# Fitting a helical minibinder to an archaeal K Homology domain

A surface that mixes exposed aromatic rings with acidic and basic side chains poses a chemical problem: a partner must cover the rings without stranding nearby charges away from water. Such a site occurs on a K Homology domain-containing protein from unclassified Candidatus Micrarchaeota, the target of this 68-residue minibinder. All structures and binding outcomes here are computed predictions, not measurements.

Target sequence: MRLVALPKKTLNLLAKNNREELREVERAAGVKIKLSEEDAEIEAGADNPGSEWEAEQVLLALEAGFPAKQALKLLKEDYFMEKIDLGQAFRGNESQVTRYKARVIGSEGRAKKKIEEITGAFVAVGDESVAVIGKFEELKDAKEAVIRLLEGAPHANVFHFLERKKKREESA

Starting binder: DEEELSLILQIIYKMLKKKKPPEEALEIVDKFAENEELKKKAKEILKSYKDNPDIYKKLEKLIEEFSQ

In silico complex, binder last:
């Protein structure tokens, strides 16, 4: 059994629509999930070692803002997630957090979409985080792009870096 | 770097869950770890726990600790 502390906002979202997303996670991971006011309780049978932890990762991806289709990829052996905590990075300065989130999203979501198109990874911008899901190299490339944008690098420079790096990976 | 170690440990975790041999996990460490210190740490962790029935819980804890 694992207990996962989740924000009330996330628990409320997971409870909506007759728990449709949670039931999908339960089915895909082979676990049972009970929601409380502060926690999700995850339980798997003895025949499924590690399923509780993997389901927790899916729930954390949903918290980070990924749709269920993307979050469920974490149950696959070659998909991973990394999360950049903006609250910690900016010492709780909400106006800076909001500004830097906007850089990652870009005008009409184009920066986020461009990163996803070049790398193949998925990007989600949450309340105080930016998270990426992808295969190992996709994940590293997308995370580096996000970090460069958060550090103030011009968007065009970041995209050219990604495109050059992707070509090098394909040639190797 | 702790975040890269966490990611490498997740790769090892998923390989072990799929019952792949530990030798394949060592090859992944050599391929993806960027420096020798990270390689050494990952290999020591894998060797310390490869026959331990609690390896999943040990890895889960380490992955979470290094993801901060």
């Amino acid at each position: 059994m694992r207990l996962v502390a989740l924000p009330k906002k996330t628990l409320n979202l997971l409870a909506k629509n007759n728990r449709e997303e949670l039931r999908e996670v339960e089915r895909a991971a082979g676990v049972k999930i009970k929601l409380s006011e502060e926690d999700a309780e995850i339980e798997a049978g003895a025949d499924n070692p590690g399923s509780e932890w993997e389901a927790e990762q899916v729930l954390l991806a949903l918290e980070a803002g990924f749709p269920a289709k993307q979050a469920l990829k974490l149950l696959k052996e070659d998909y991973f997630m990394e999360k950049i905590d903006l609250g910690q990075a900016f010492r709780g300065n909400e106006s800076q957090v909001t500004r830097y989130k906007a850089r990652v999203i870009g005008s009409e979501g184009r920066a986020k979409k461009k990163i996803e198109e070049i790398t193949g990874a998925f990007v989600a911008v949450g309340d105080e985080s930016v998270a990426v899901i992808g295969k190992f190299e996709e994940l590293k490339d997308a995370k580096e792009a996000v970090i460069r944008l958060l550090e103030g690098a011009p968007h065009a420079n970041v995209f050219h870096f990604l495109e050059r790096k992707k070509k090098r990976e394909e040639s190797a | 770097d702790e975040e890269e170690l966490s990611l490498i440990l997740q790769i090892i975790y998923k390989m072990l869950k799929k019952k792949k041999p530990p030798e394949e996990a060592l090859e992944i460490v050599d391929k993806f770890a960027e420096n020798e210190e990270l390689k050494k740490k990952a290999k020591e962790i894998l060797k310390s726990y490869k026959d331990n029935p609690d390896i999943y819980k040990k890895l889960e804890k380490l992955i979470e600790e290094f993801s901060q």

Every edit is to the binder. Each variant is made from and compared with the current lead, initially the starting design.

## Leu7Lys/Ile63Asp

Binder Leu7, in helix 1, rests against target Phe80, Glu82, Phe136 and Leu139, while Ile63, in helix 4, touches target Trp53. The variant matches the current lead in silico and is set aside. Lys7 forms a salt bridge with target Glu82, and Asp63 with target Arg2, so ion pairs may offset the lost packing.

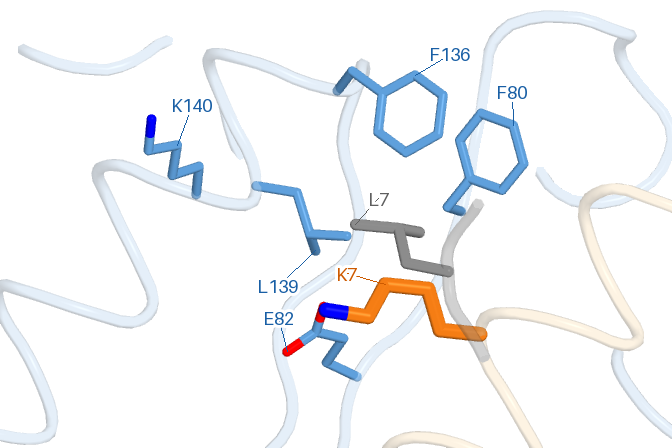
Leu7Lys, with the old side chain gray, the new one orange, and target residues including Phe80, Glu82 and Phe136 blue. Here and below, any dashes link polar atoms that lie close in one sampled model; only those that persist from model to model count as bonds in the text.

## Glu3Arg/Tyr13Met

In helix 1, Glu3 pairs with target Lys143 near the acidic Glu82. Binder Tyr13 touches target Trp53 and hydrogen-bonds to the Gly50 backbone. Computed performance is about the same, and the lead stays. Arg3 trades one like-charge neighbor for another, target Lys143. Met13 loses the hydrogen bond but still covers Trp53, which may suffice.

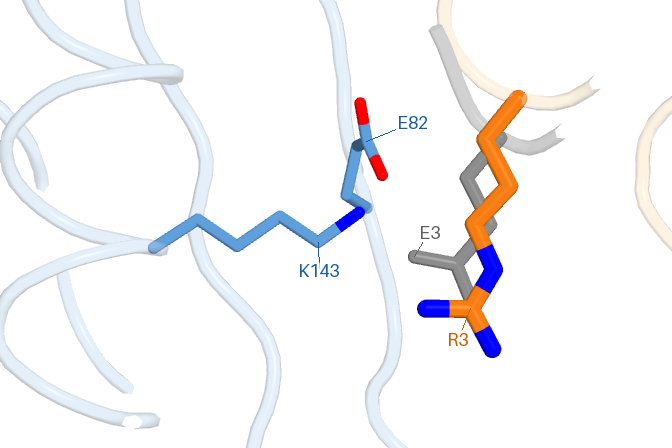
Glu3Arg beside target Glu82 and Lys143.

## Leu7Ala/Lys14Glu

Binder Leu7 covers the target's Phe80 and Phe136 patch. Two turns along, Lys14 hydrogen-bonds to the backbone of target Leu74, Lys76 and Tyr79 and lies against Glu77 and Phe80. The variant underperforms in silico and is dropped. No reliable pose emerges. Glutamate's inability to donate hydrogen bonds to carbonyls is a plausible cause, though the smaller Ala7 may contribute.

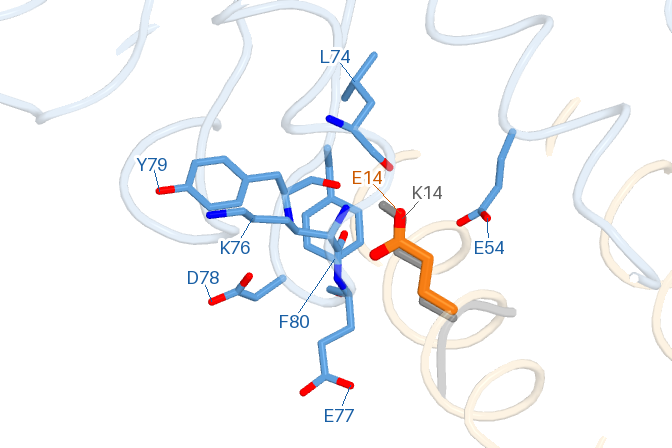
Lys14Glu laid onto the lead's pose, near target Leu74, Lys76 and Tyr79.

## Glu4Ile/Phe32Tyr/Glu64Asp

Binder Glu4 grazes target Lys140, and Phe32, in helix 2, meets target Phe136 and Glu137. Glu64, in helix 4, pairs with target Arg2 and hydrogen-bonds to Trp53. The result in silico is a tie, leaving the lead in place. Tyr32 still touches Phe136 and Asp64 retains both polar links, which probably explains the tolerance.

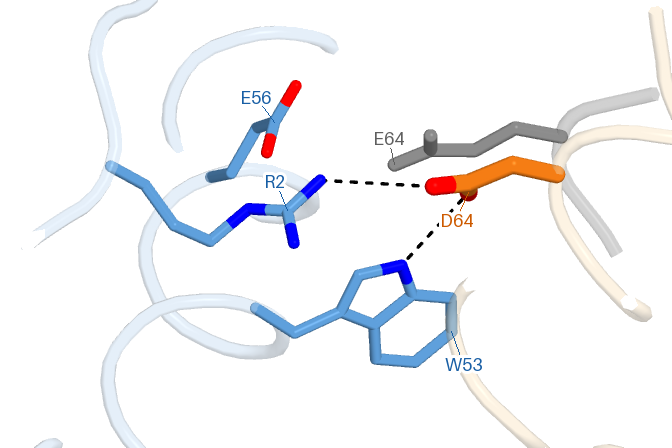
Glu64Asp with target Arg2, Trp53 and Glu56.

## Lys14Glu/Tyr56Phe

Binder Lys14 engages the target backbone around Lys76, and Tyr56, in helix 4, leans on target Pro49. This pair underperforms in silico and is discarded. Its placement is uncertain, but Lys14Glu is now common to two setbacks, suggesting that a carboxylate fits poorly among these carbonyls.

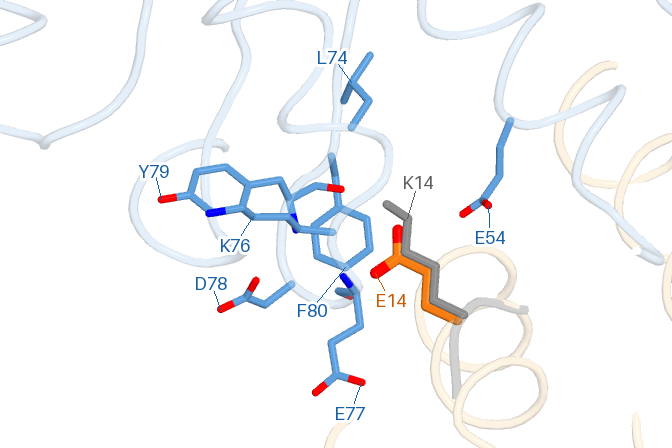
Lys14Glu superimposed on the lead's pose, near target Leu74, Lys76, Glu77 and Tyr79.

## Leu7Met/Lys18Glu

Binder Leu7 sits on the target's phenylalanine patch, while Lys18, late in helix 1, touches target Glu77. The variant runs level with the current lead in silico and is not kept. Met7 preserves leucine's contacts, as a flexible nonpolar chain can. Glu18 brings like charge near Glu77, with no evident net cost.

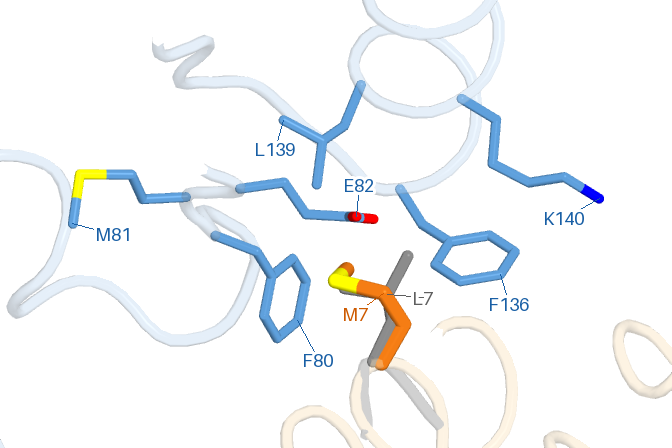
Leu7Met against target Phe80, Glu82, Phe136 and Leu139.

## Asn52Ser

Binder Asn52, in helix 4, has no lasting contact with the target. The variant outperforms in silico and becomes the current lead. Ser52 also stays off the target, although binder Lys14 gains a salt bridge to target Glu54. The effect is presumably indirect, as local contacts do not explain it.

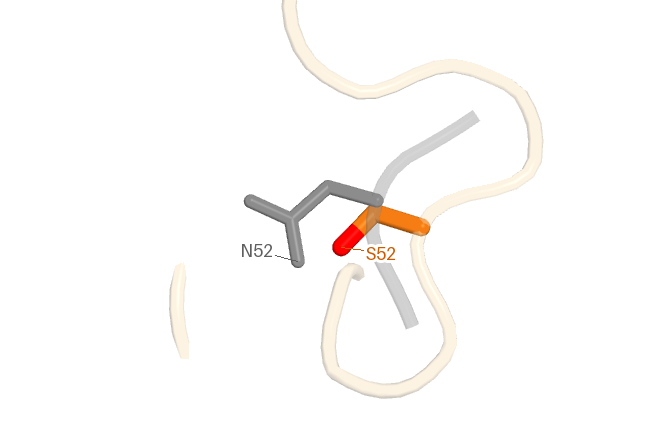
Asn52Ser, with no target residue close enough to draw.

## Pro22Lys/Pro53Glu/Glu64Asp

Binder Pro22 and Pro53, in helices 2 and 4, lack steady target contacts, whereas Glu64 links target Arg2 and Trp53. In silico the combination underperforms, and the lead stands. There is no dependable pose to inspect. Because Glu64Asp is tolerated in an earlier variant, replacing a proline may be responsible, perhaps by altering the binder's fold.

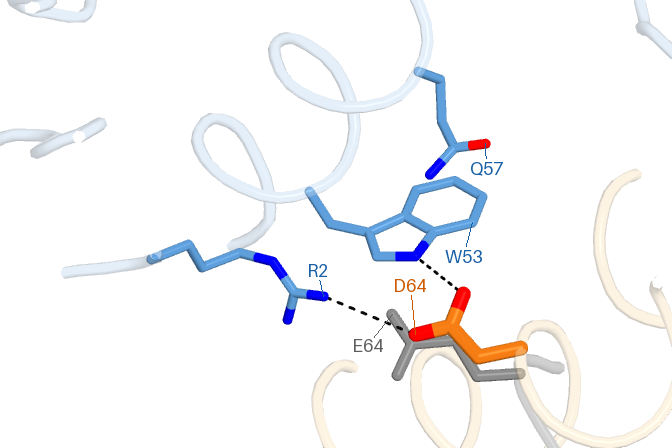
Glu64Asp near target Arg2, Trp53 and Gln57.

## Glu4Arg/Tyr13Val

Binder Glu4 only brushes target Lys140, while Tyr13 lies against target Gly50 and Trp53 and bonds to the glycine's backbone. The variant underperforms by a wide margin in silico and is dropped. Its pose is unresolved. Unlike methionine, the short, branched valine may fail to reach Trp53 or may weaken the helix; Arg4 could also repel Lys140.

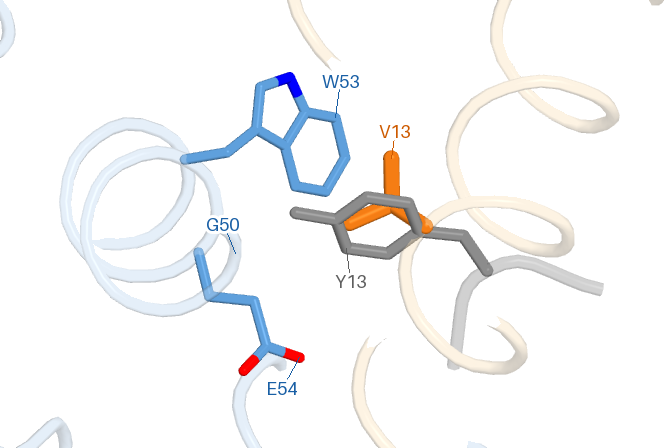
Tyr13Val with target Gly50, Trp53 and Glu54.

## Pro22Lys/Leu26Ala/Tyr56Phe

Pro22 and Leu26, in binder helix 2, make no persistent target contact, and Tyr56 touches target Pro49. Together the edits outperform the current lead in silico, and all are carried forward. Phe56 keeps the Pro49 contact and the other two remain off the target, so contacts leave the gain unexplained. The reappearance of Pro22Lys suggests that its earlier setback owes more to Pro53Glu or to that combination.

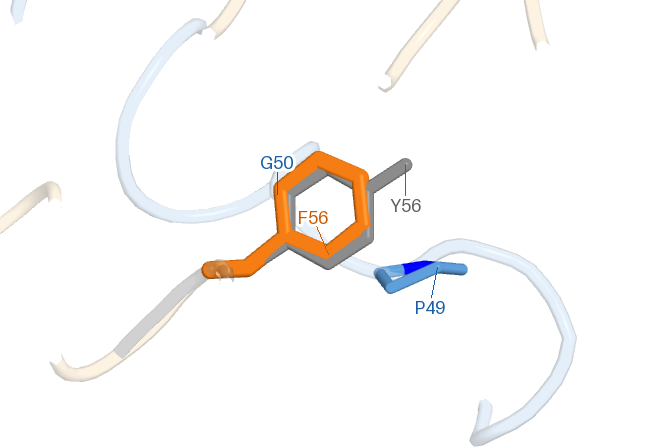
Tyr56Phe beside target Pro49 and Gly50.

## Ile11Glu/Phe56Leu/Glu60Tyr

Binder Ile11, in helix 1, nestles against target Phe80 and Phe136. In helix 4, Phe56 touches target Pro49, and Glu60 pairs with target Arg2 while touching Trp53. The variant underperforms severely in silico and is rejected. No trustworthy pose results. Burying a carboxylate against two phenyl rings is probably costly, but the other edits, which remove a ring and a salt bridge, may share the blame.

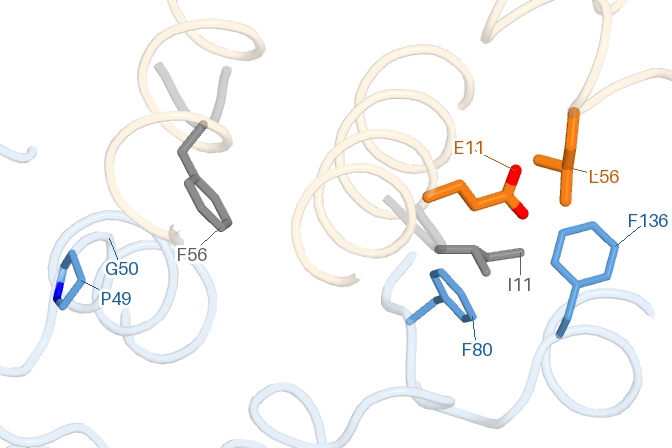
Ile11Glu and Phe56Leu with target Pro49, Gly50, Phe80 and Phe136.

## Ile11Val/Leu38Phe

Binder Ile11 contacts target Phe80 and Phe136; Leu38, in helix 3, has no steady target partner. This variant outperforms in silico and takes over as the current lead. Val11 keeps both rings and Phe38 stays off the target, yet the pose shifts. Binder Gln10 gains a hydrogen bond to the target's Met81 backbone, while Glu3 and Tyr13 lose their respective links to target Lys143 and Gly50. A smaller interface residue, a repacked binder or both may permit a better fit.

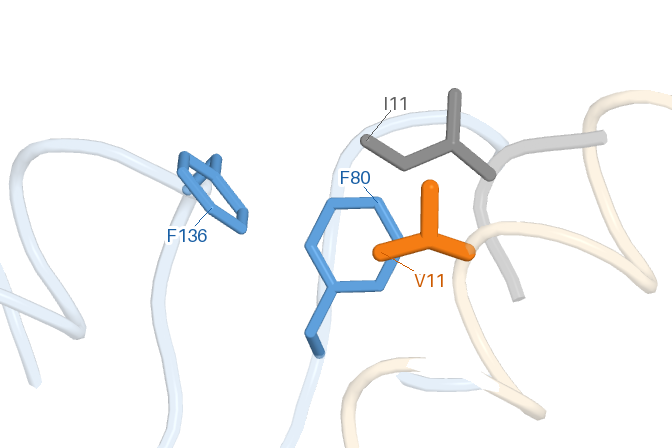
Ile11Val against target Phe80 and Phe136.

## Glu3Gly/Tyr49Ala

In the shifted pose, binder Glu3 touches target Lys83 near the acidic Asp85. Tyr49, in a binder loop, contacts target Phe136, Glu137 and Lys140, hydrogen-bonding to Glu137. The pair outperforms in silico, and both edits join the lead. Gly3 only skims the target and Ala49 loses contact, but binder Glu4 now pairs with target Lys143, and Ser52 meets target Phe136. Removing repulsion and bulk may let these neighbors settle in.

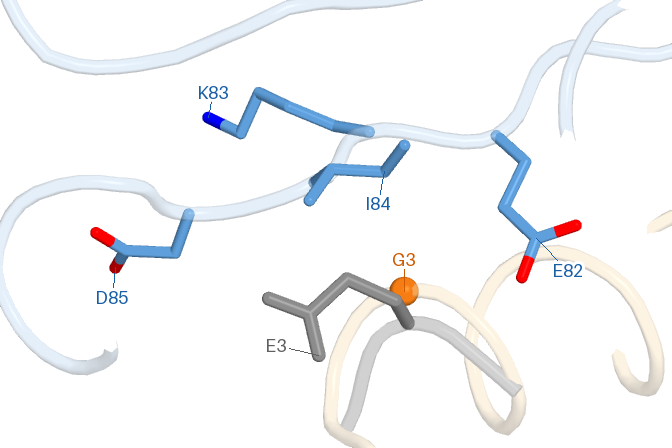
Glu3Gly beside target Glu82, Lys83 and Asp85.

## Lys14Asp/Asp30Lys

Binder Lys14 still holds the backbone of target Leu74, Lys76 and Tyr79, and Asp30, in helix 2, now pairs with target Arg2. Reversing both charges underperforms in silico, so the lead stays. Asp14 exchanges lysine's hydrogen bonds for one to the backbone of target Asp78, close to that residue's negative charge, and Lys30 loses the salt bridge. Either change could explain the decline.

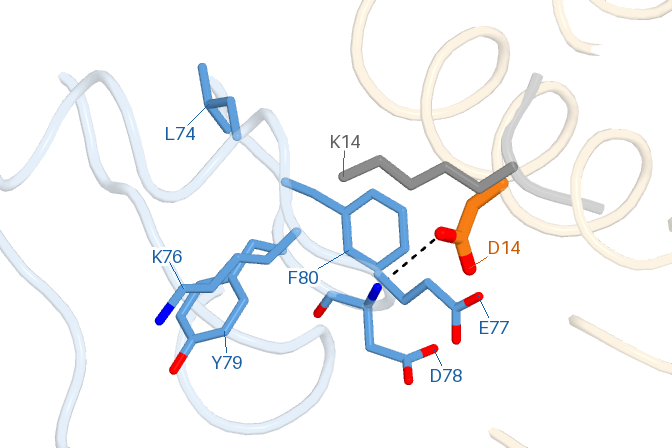
Lys14Asp among target Leu74, Lys76, Asp78, Tyr79 and Phe80.

## Ile12Ala/Lys31Arg/Glu34Ala

Binder Ile12, in helix 1, and Lys31 and Glu34, in helix 2, have no stable target contacts in this pose. Performance in silico is essentially unchanged, and the edits are not retained. The replacements also stay clear of the target, which may be why they matter little.

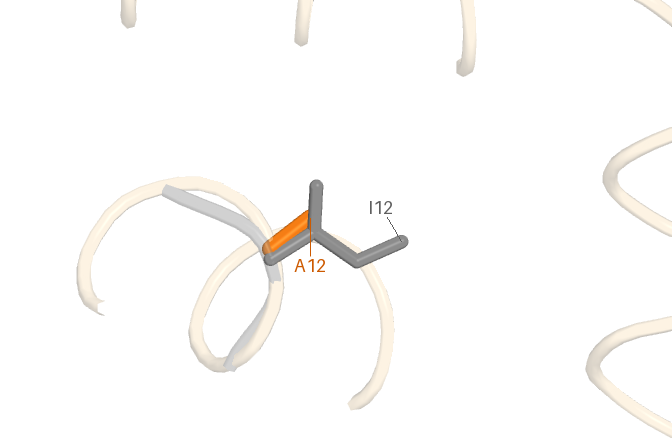
Ile12Ala, with no target residue within drawing range.

## Leu5Val/Ile8Leu

Neither Leu5 nor Ile8, in binder helix 1, steadily engages the target. The variant ties in silico with the current lead, which remains. Both new side chains are nonpolar and off the interface, so they probably preserve the binder's own packing.

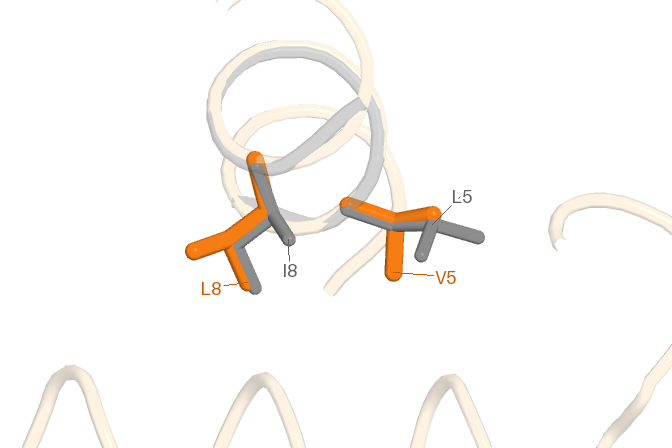
Leu5Val and Ile8Leu, with no target residue near enough to show.

## Lys14Leu/Leu46Val/Phe56Asn

Binder Lys14 bonds to the target backbone, Leu46 in helix 3 grazes target Phe136, and Phe56 now rests on that same ring. In silico the variant greatly underperforms and is discarded. Leu14 still touches target Glu77 and Phe80 but cannot form lysine's hydrogen bonds, while Val46 and Asn56 lose touch with Phe136. Both polar and nonpolar losses may contribute.

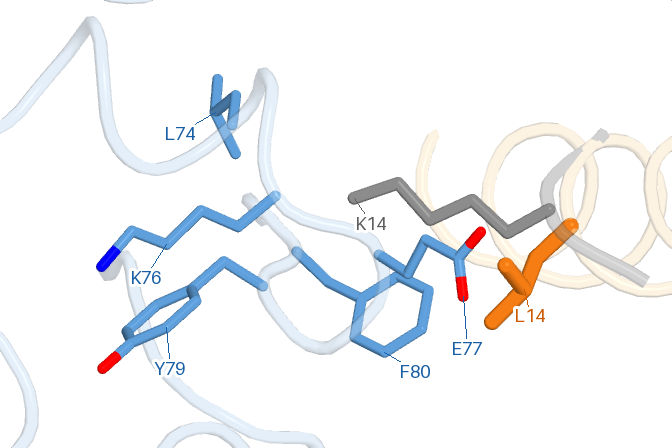
Lys14Leu near target Leu74, Lys76, Glu77, Tyr79 and Phe80.

## The resulting design

The best design is the lead established by Glu3Gly/Tyr49Ala. It carries Glu3Gly/Ile11Val/Pro22Lys/Leu26Ala/Leu38Phe/Tyr49Ala/Asn52Ser/Tyr56Phe and far outperforms the starting binder in silico.

Final sequence: DEGELSLILQVIYKMLKKKKPKEEAAEIVDKFAENEEFKKKAKEILKSAKDSPDIFKKLEKLIEEFSQ

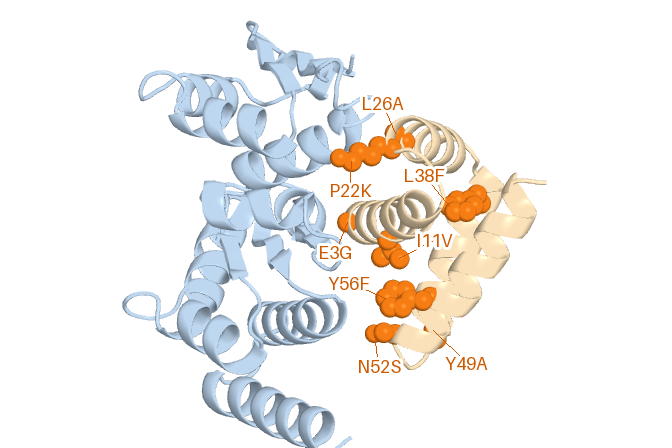
The final complex, with the target pale blue, the binder pale orange and side chains that differ from the start as orange spheres.

## What this target wants

The predictions favor a first helix that combines nonpolar packing with backbone recognition. Binder Leu7 and Val11 cover target Phe80 and Phe136, with Ile55 and Phe56 joining them on Phe136. Lys14 bonds to the backbone of target Leu74, Lys76 and Tyr79, and Gln10 to that of target Met81. Position 7 tolerates other long side chains, at least in the earlier pose, and position 13 appears to need enough reach to cover target Trp53.

In the final model, several formerly remote binder positions join the interface. Ala26 lies on target Trp53 alongside Val29, Ser52 hydrogen-bonds to target Glu137, and Lys22 joins Lys17 in pairing with target Glu54. Binder Asp30 and Glu4 supply acids for target Arg2 and Lys143.

The predictions disfavor replacing binder Lys14 with an acid or leucine, charging position 11, shortening position 13 to valine, reversing the charge at 30, or giving up the aromatic ring at 56. Each caution rests on combined edits, and the most consistent is to keep lysine at 14.